User: The target is an N4 Gp49/Sf6 Gp66 family protein from Paraburkholderia acidiphila. Its site mixes greasy side chains with acids, bases and an exposed strand backbone. How does a 94-residue minibinder cover the grease without stranding the polar groups?

Target: MTITEKRMEGANLEPQPYVSLADVQREIRSVHYFTAYDGVRGSTPPGLRSYVPRQALKAVTFCVLELRNGFIVTGESVCARDDAFDDEKGRAHALERAMEKLTGYVIYAWKSAQS

Starting binder: SSEISRLLARYENAGPEERLEILRELRRVLRRMYRDFREDPENRKRPDYELIEQQFETNLRLVNFFIRQLEKGDESDAGSVESLFLVAAALEEN

In silico complex, binder last:
């Protein structure tokens, strides 16, 4: 299914090709995930390596999409941590947020190319 | 179109029981791709070898998460599933 296909019912007068899911997928070189806990711990100077960041920081998950053209797109989520919390939920939500941004950029670039 | 893109197309038009089977198929595809990647000695020479391993492992963890959610009847993360298919398809092109 593509973004283009979802519009054809309501726009019979001026059918236009739009960005497909394949167009979005083709922009992605790599995907990376980390939490705020990871970031604080990783930025801690070697002489302070005994510092342990607060566990609450694990509630914030980041997703970084490295694009083939060198652009970077990020998404983040903040999840309440409870007994049912799964680290993968944070990653899934952060990924969705990053992909929403990427899709918007791809649509914008397609529109700009139509000039 | 790629094998993963075809799974996404089926997923979008499927009810919950079929969606679970499609996710299990995505997991099988990803496991096969990961095995093939690790078994090819030319891949071991790639400077990004460990990054690609990490991407396979993360994709597999996410697929397993969505399978667990759907087994419980929880579909609250449906938009994230499409994103997973797209990221997996990008990895397939590598």
């Amino acid at each position: 299914m593509t973004i283009t296909e979802k519009r054809m019912e309501g726009a019979n007068l001026e059918p236009q090709p739009y960005v497909s899911l394949a167009d979005v997928q083709r922009e992605i070189r790599s995907v990376h995930y980390f939490t705020a806990y990871d970031g604080v711990r990783g930025s801690t100077p070697p002489g302070l390596r005994s510092y342990v960041p607060r566990q609450a920081l694990k509630a914030v998950t980041f997703c970084v999409l490295e694009l083939r053209n060198g652009f970077i797109v990020t998404g983040e989520s903040v999840c309440a941590r409870d007994d049912a919390f799964d680290d993968e939920k944070g990653r899934a939500h952060a990924l969705e947020r990053a992909m929403e941004k990427l899709t918007g950029y791809v649509i914008y670039a397609w529109k700009s190319a139509q000039s | 179109s790629s094998e993963i893109s075809r799974l996404l197309a089926r997923y979008e038009n499927a009810g919950p029981e079929e969606r679970l089977e499609i996710l299990r198929e995505l997991r099988r595809v990803l496991r096969r791709m990961y095995r093939d990647f690790r078994e090819d000695p030319e891949n071991r020479k790639r400077p990004d070898y460990e990054l690609i391993e990490q991407q396979f492992e993360t994709n597999l963890r996410l697929v397993n998460f969505f399978i667990r959610q759907l087994e419980k009847g929880d579909e609250s993360d449906a938009g994230s599933v499409e994103s997973l298919f797209l990221v997996a398809a990008a990895l397939e092109e590598n």

Advisor: It starts mainly with helix 4, against the target's strand at Ser30 to Tyr33 and its helix around Ala92, and helix 5, reaching target Leu21, Leu95 and Met99. All structures and binding outcomes here are computed, not measured.

User: Would p.Asp77Ser + p.Glu82Arg + p.Phe85Met outcompete the starting binder?

Advisor: Yes, plausibly, and it becomes the working design. Binder Asp77 gives up its hydrogen bond to target His93, and none of the new side chains holds a lasting contact, so the contacts don't explain the gain.

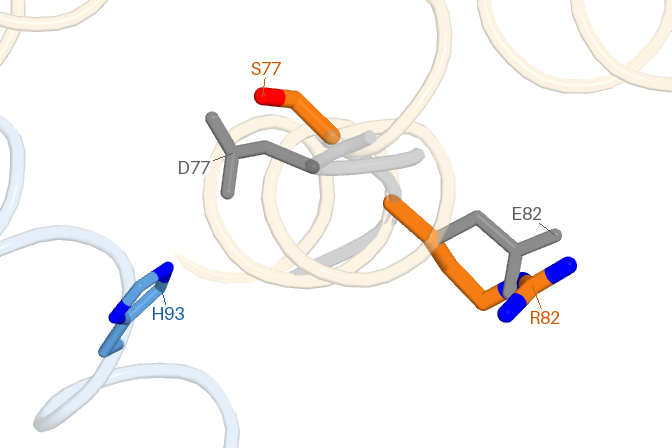
The p.Glu82Arg and p.Asp77Ser edits with target His93; old side chains are gray, new ones orange and target residues blue. These views use one predicted model apiece and draw its polar contacts as dashes; a bond that most other predictions lack is treated as absent in the text.

User: What is the expected affinity change for p.Leu51Glu + p.Leu62Arg + p.Arg82Ala?

Advisor: A large predicted decrease, with no reliable placement. Binder Leu62 in helix 4 nestles against target Glu88, Arg91 and Ala92; arginine may bury a charge beside Arg91, though the other edits could contribute.

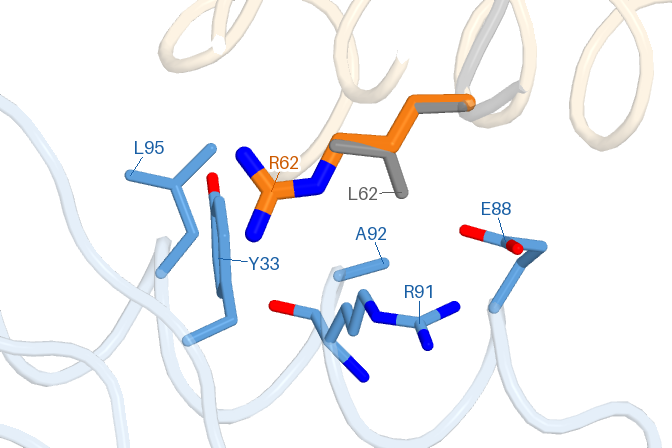
The p.Leu62Arg edit, laid onto the earlier pose, with target Glu88, Arg91 and Ala92.

User: How does p.Arg61Ile + p.Glu93Ile change binding?

Advisor: It is predicted to erode binding severely, leaving the arrangement uncertain. Isoleucine can reproduce neither binder Arg61's salt bridge to target Glu88 nor binder Glu93's hydrogen bond to target Gln25. Either loss could matter.

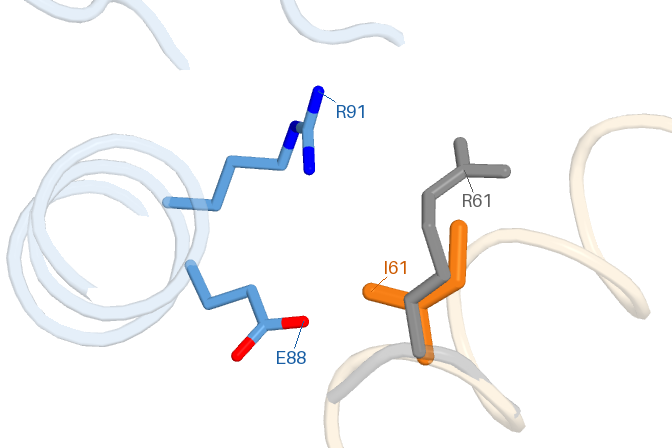
The p.Arg61Ile edit with target Glu88 and Arg91.

User: Which binds more strongly, p.Phe65Tyr + p.Ala89Phe or the working design?

Advisor: The working design, by a wide predicted margin. Binder Tyr65 keeps phenylalanine's neighbours, target Asp86, Glu88 and Lys89. In helix 5, Phe89 still meets target Gln25, but hydrogen bonds to it from the binder's position 89 backbone and Glu93 vanish, perhaps through crowding.

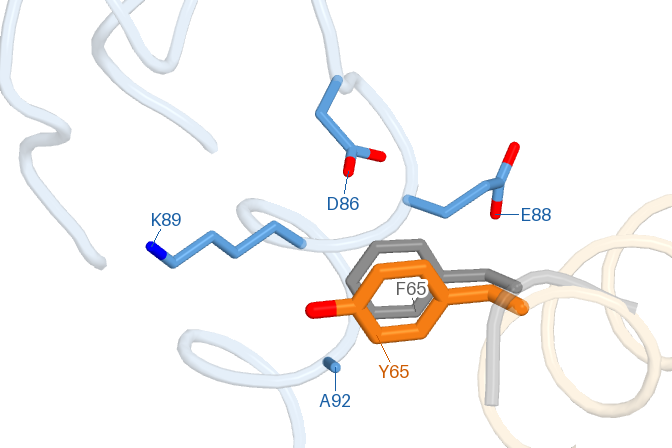
The p.Phe65Tyr edit with target Asp86, Glu88 and Lys89.

User: Would p.Gln55His + p.Arg61Glu + p.Leu86Tyr outcompete the working design?

Advisor: No, plausibly it would lose badly. Binder His55 preserves the hydrogen bond to target Val31's backbone, and Tyr86 adds target Val24 to Leu21 and Met99. Binder Glu61 pairs with target Arg91 but now faces acidic Glu88, a possible penalty.

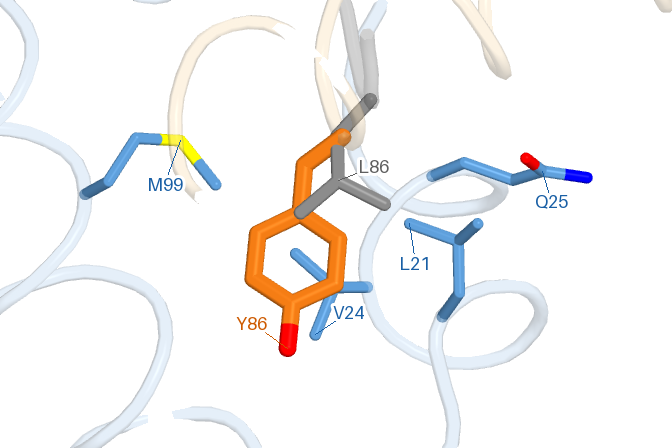
The p.Leu86Tyr edit with target Leu21, Val24 and Met99.

User: What affinity change is expected for p.Asn43Ser + p.Leu51Ser?

Advisor: A predicted increase, and both edits carry forward. Binder position 43, in helix 3, stays clear of the target, while Ser51 in helix 4 only grazes target His32, where leucine rested. That leucine contact seems dispensable, but the gain is unexplained.

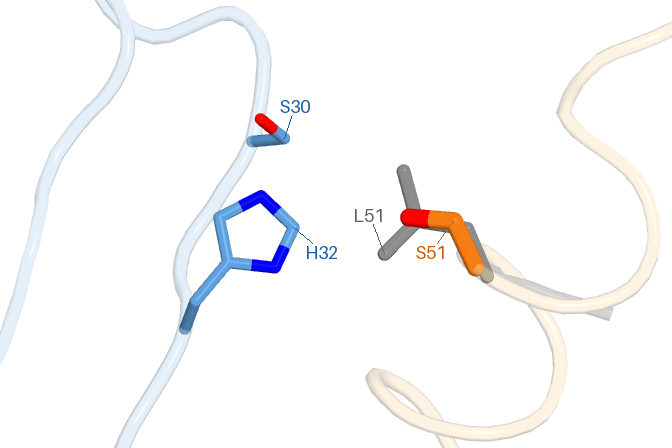
The p.Leu51Ser edit with target Ser30 and His32.

User: What does p.Ser51Arg + p.Thr58Ile do to binding?

Advisor: It sharply erodes predicted binding, and the binder sits differently. Its position 58 leaves target Tyr33 for Ile28 and Val31, while Arg51 lands near target Arg26 and Arg68, where repulsion is plausible.

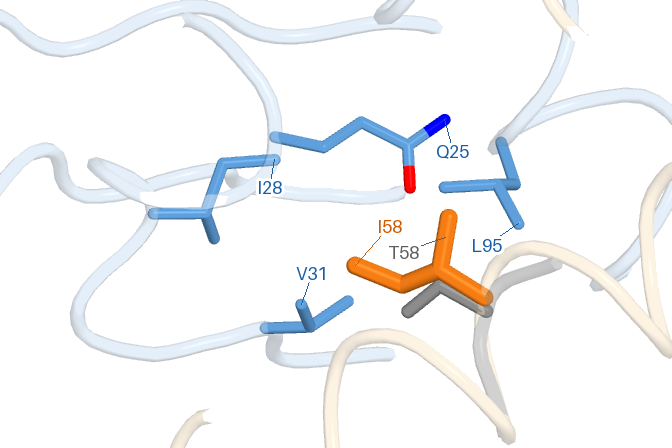
The p.Thr58Ile edit, with the old binder laid onto the new pose, beside target Ile28 and Val31.

User: How does p.Ser51Thr + p.Glu93Tyr rank against the working design?

Advisor: The working design is predicted to bind more strongly. Binder Thr51 skims target Ser30 and His32; Tyr93 keeps the hydrogen bond to target Gln25 and leans on Gln25 and Arg26. Losing an acid near that arginine might outweigh the added contact.

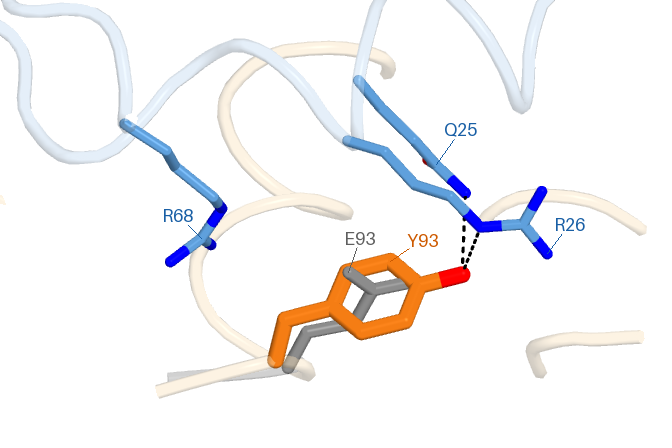
The p.Glu93Tyr edit with target Gln25, Arg26 and Arg68.

User: Would p.Ser5Leu + p.Ser80Ala + p.Ser83Ala outcompete the working design?

Advisor: Yes, plausibly, and all three are kept. Binder Leu5 gives helix 1 a new contact with target Ala22. In helix 5, Ala80 stays against target Ala92 and trades a hydrogen bond to Glu96 for simple contact, while Ala83 remains against Leu95 and Met99. Alanine favors helices and avoids burying a hydroxyl, which may help. Binder Arg68's salt bridge to target Asp86 disappears.

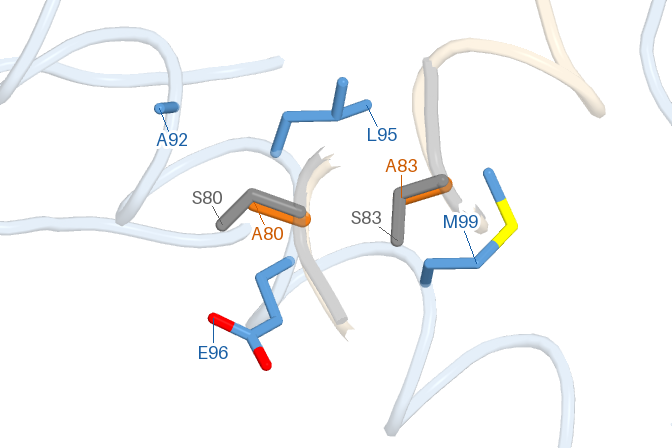
The p.Ser80Ala and p.Ser83Ala edits with target Ala92, Leu95, Glu96 and Met99.

User: What is the expected affinity change for p.Leu8Met + p.Leu84Phe + p.Asn94Ala?

Advisor: A predicted decrease. Binder Met8 still meets target Leu21, Phe84 brushes target Leu95 as leucine did, and Ala94 loses faint contact with target Arg29 and Arg68. Binder Ala80 slips off target Glu96, but no clear cause emerges.

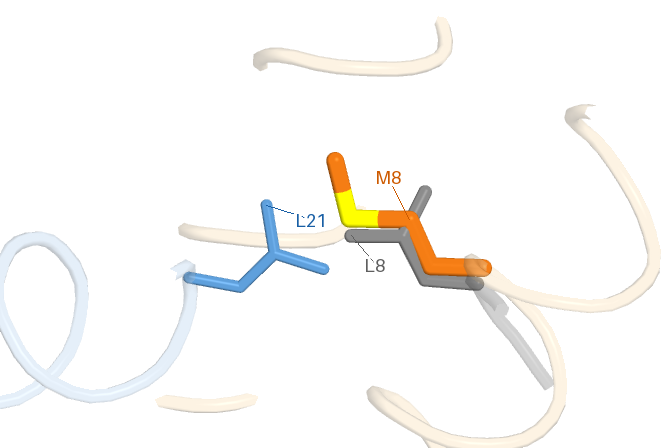
The p.Leu8Met edit with target Leu21.

User: How does p.Glu39Asn + p.Asn94Gln affect binding?

Advisor: It leaves predicted binding as is, so the working design stays. Binder position 39 remains off the interface. At the binder's tip, the longer Gln94 hydrogen-bonds to target Arg29's backbone, perhaps too exposed to water to pay.

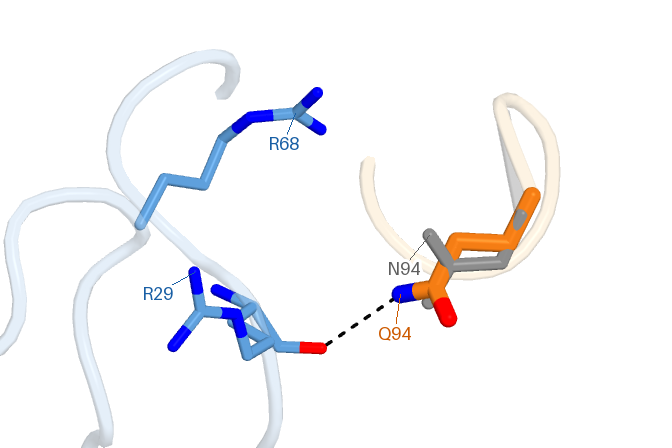
The p.Asn94Gln edit with target Arg29 and Arg68.

User: Which is stronger, p.Leu8Met + p.Gln55Phe + p.Gly79His or the working design?

Advisor: The working design appears far stronger in the predictions. Binder Phe55 touches target Val31 but loses Ser30 and the backbone hydrogen bond, possibly stranding a polar group. Binder His79 meets target Glu96 as Ala80 leaves it; Met8 keeps target Leu21.

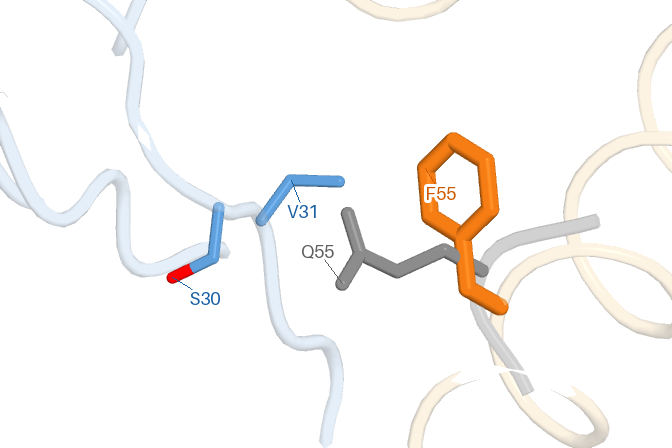
The p.Gln55Phe edit with target Ser30 and Val31.

User: Would p.Lys45Ala + p.Glu93Asp + p.Asn94Gln outcompete the working design?

Advisor: Plausibly not; they look evenly matched, and nothing carries forward. The binder's shorter Asp93 loses the hydrogen bond to target Gln25, Gln94 again reaches target Arg29's backbone, and position 45 stays away. The Gln25 bond may be optional, or compensated.

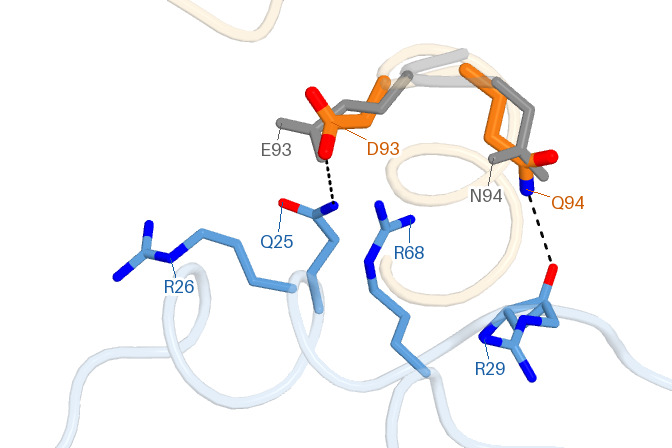
The p.Glu93Asp and p.Asn94Gln edits with target Gln25, Arg26, Arg29 and Arg68.

User: What affinity change is expected for p.Thr58Asp + p.Asn94Gln?

Advisor: None to speak of is predicted, so neither is kept. Binder Asp58 lies against target Tyr33 as threonine did, and Gln94 repeats its backbone bond. Position 58 apparently tolerates another small polar residue.

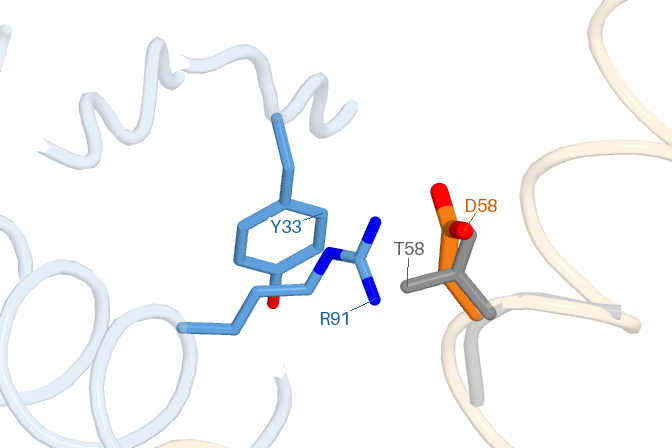
The p.Thr58Asp edit with target Tyr33 and Arg91.

User: How does p.Ser51Tyr + p.Phe66Pro + p.Val87Leu change binding?

Advisor: It is predicted to erode binding greatly. Binder Tyr51 bonds to target Val31's backbone as Gln55 loses close contact with that strand, and Leu87 adds target Ile28 to Val31 and Leu95. Binder Pro66 abandons target Ala92 and, lacking a backbone NH, may distort helix 4.

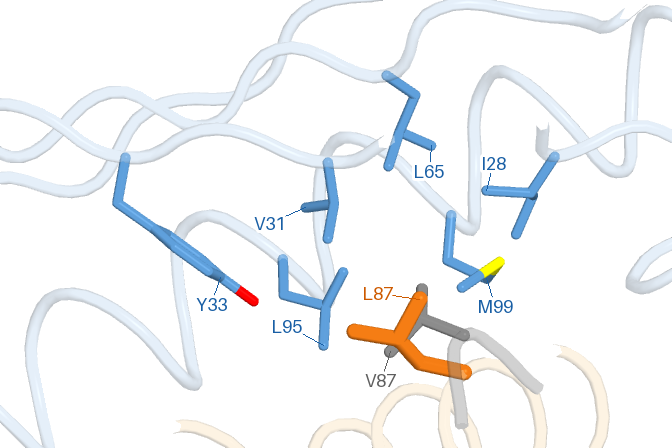
The p.Val87Leu edit with target Ile28, Val31 and Leu95.

User: Where does p.Ser51Leu + p.Leu62Ile + p.Gly79Tyr rank?

Advisor: Far below the working design in predicted strength. Binder Leu51 regains target His32, and Tyr79 reaches target Glu96 and Glu100 while Ala80 loses target Ala92. Binder Ile62 keeps only target Arg91, suggesting that leucine's shape matters, though the edit isn't isolated.

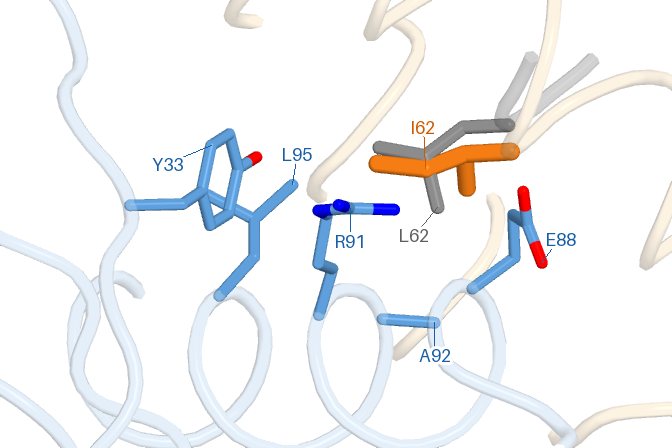
The p.Leu62Ile edit with target Glu88, Arg91 and Ala92.

User: Would p.Leu62Tyr + p.Phe65Asp + p.Ala83Asp outcompete the working design?

Advisor: No, plausibly it would lose heavily, and no dependable complex emerges. In the old arrangement, binder Tyr62 could crowd target Ala92, Asp65 would replace a ring beside acidic target Glu88, and Asp83 would press a charge against target Leu95 and Met99.

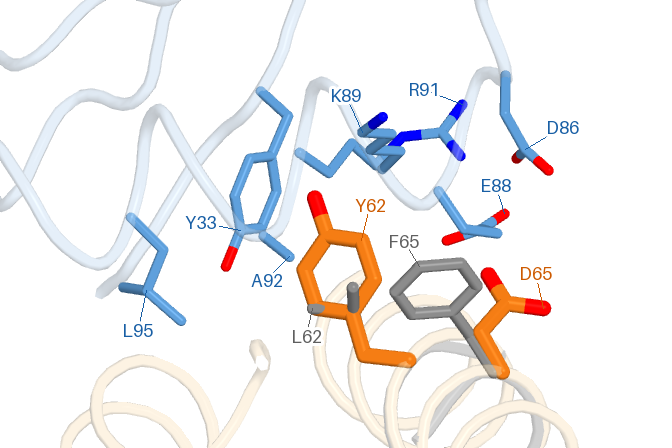
The p.Leu62Tyr and p.Phe65Asp edits, laid onto the earlier pose, with target Glu88, Lys89, Arg91 and Ala92.

User: What is the expected affinity change for p.Gln55Met + p.Ala83Arg + p.Val87Ile?

Advisor: A steep predicted decrease, with the placement unresolved. Binder Met55 cannot replace glutamine's hydrogen bond, Arg83 brings bulk and charge toward target Leu95 and Met99, and Ile87 enlarges the side chain facing target Val31 and Leu95. Any could contribute.

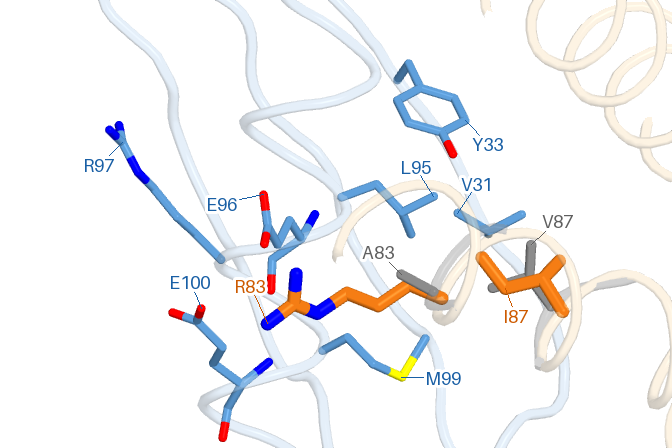
The p.Val87Ile and p.Ala83Arg edits, laid onto the earlier pose, with target Val31, Leu95 and Met99.

User: Which design comes out best overall?

Advisor: The one carrying p.Ser5Leu + p.Asn43Ser + p.Leu51Ser + p.Asp77Ser + p.Ser80Ala + p.Glu82Arg + p.Ser83Ala + p.Phe85Met. It is predicted to bind far better than the start, with a confidently modelled interface.

Final binder: SSEILRLLARYENAGPEERLEILRELRRVLRRMYRDFREDPESRKRPDYESIEQQFETNLRLVNFFIRQLEKGDESSAGAVRALMLVAAALEEN

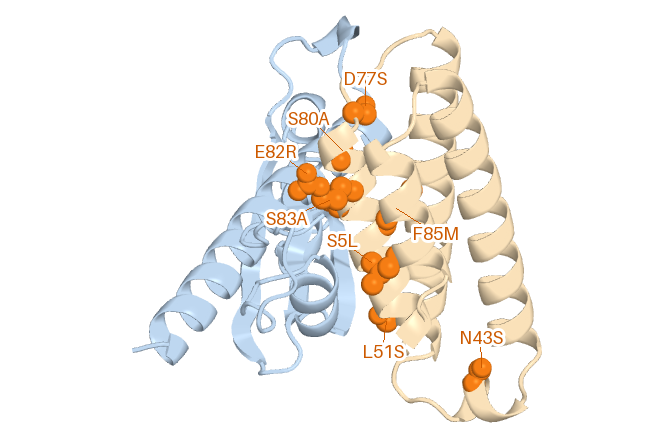
The final complex, target pale blue and binder pale orange, with side chains that differ from the start as orange spheres.

User: What does this target want from a binder?

Advisor: Every round combines edits, so single-position preferences are inferences. On binder helix 4, the predictions favor a hydrogen-bonding Gln55 for target Val31's backbone, Arg61 for target Glu88, Leu62 and Phe66 around target Ala92, and Phe65 along target Glu88 and Lys89. Small polar residues suit positions 51 and 58.

On helix 5, they favor alanines at 80, 83 and 89, with Leu86, Val87 and Ala90 covering target Leu21, Ile28, Val31, Leu95 and Met99, and an acid at 93 near target Gln25. Helix 1 adds Leu5 and Leu8 against target Ala22 and Leu21.

They disfavor charge at binder positions 62 and 83, losing the base at 61, nonpolar replacements at 55, bulk at 79 or 89, and proline within helix 4. Extra contact from a larger side chain is no guarantee of better predicted binding.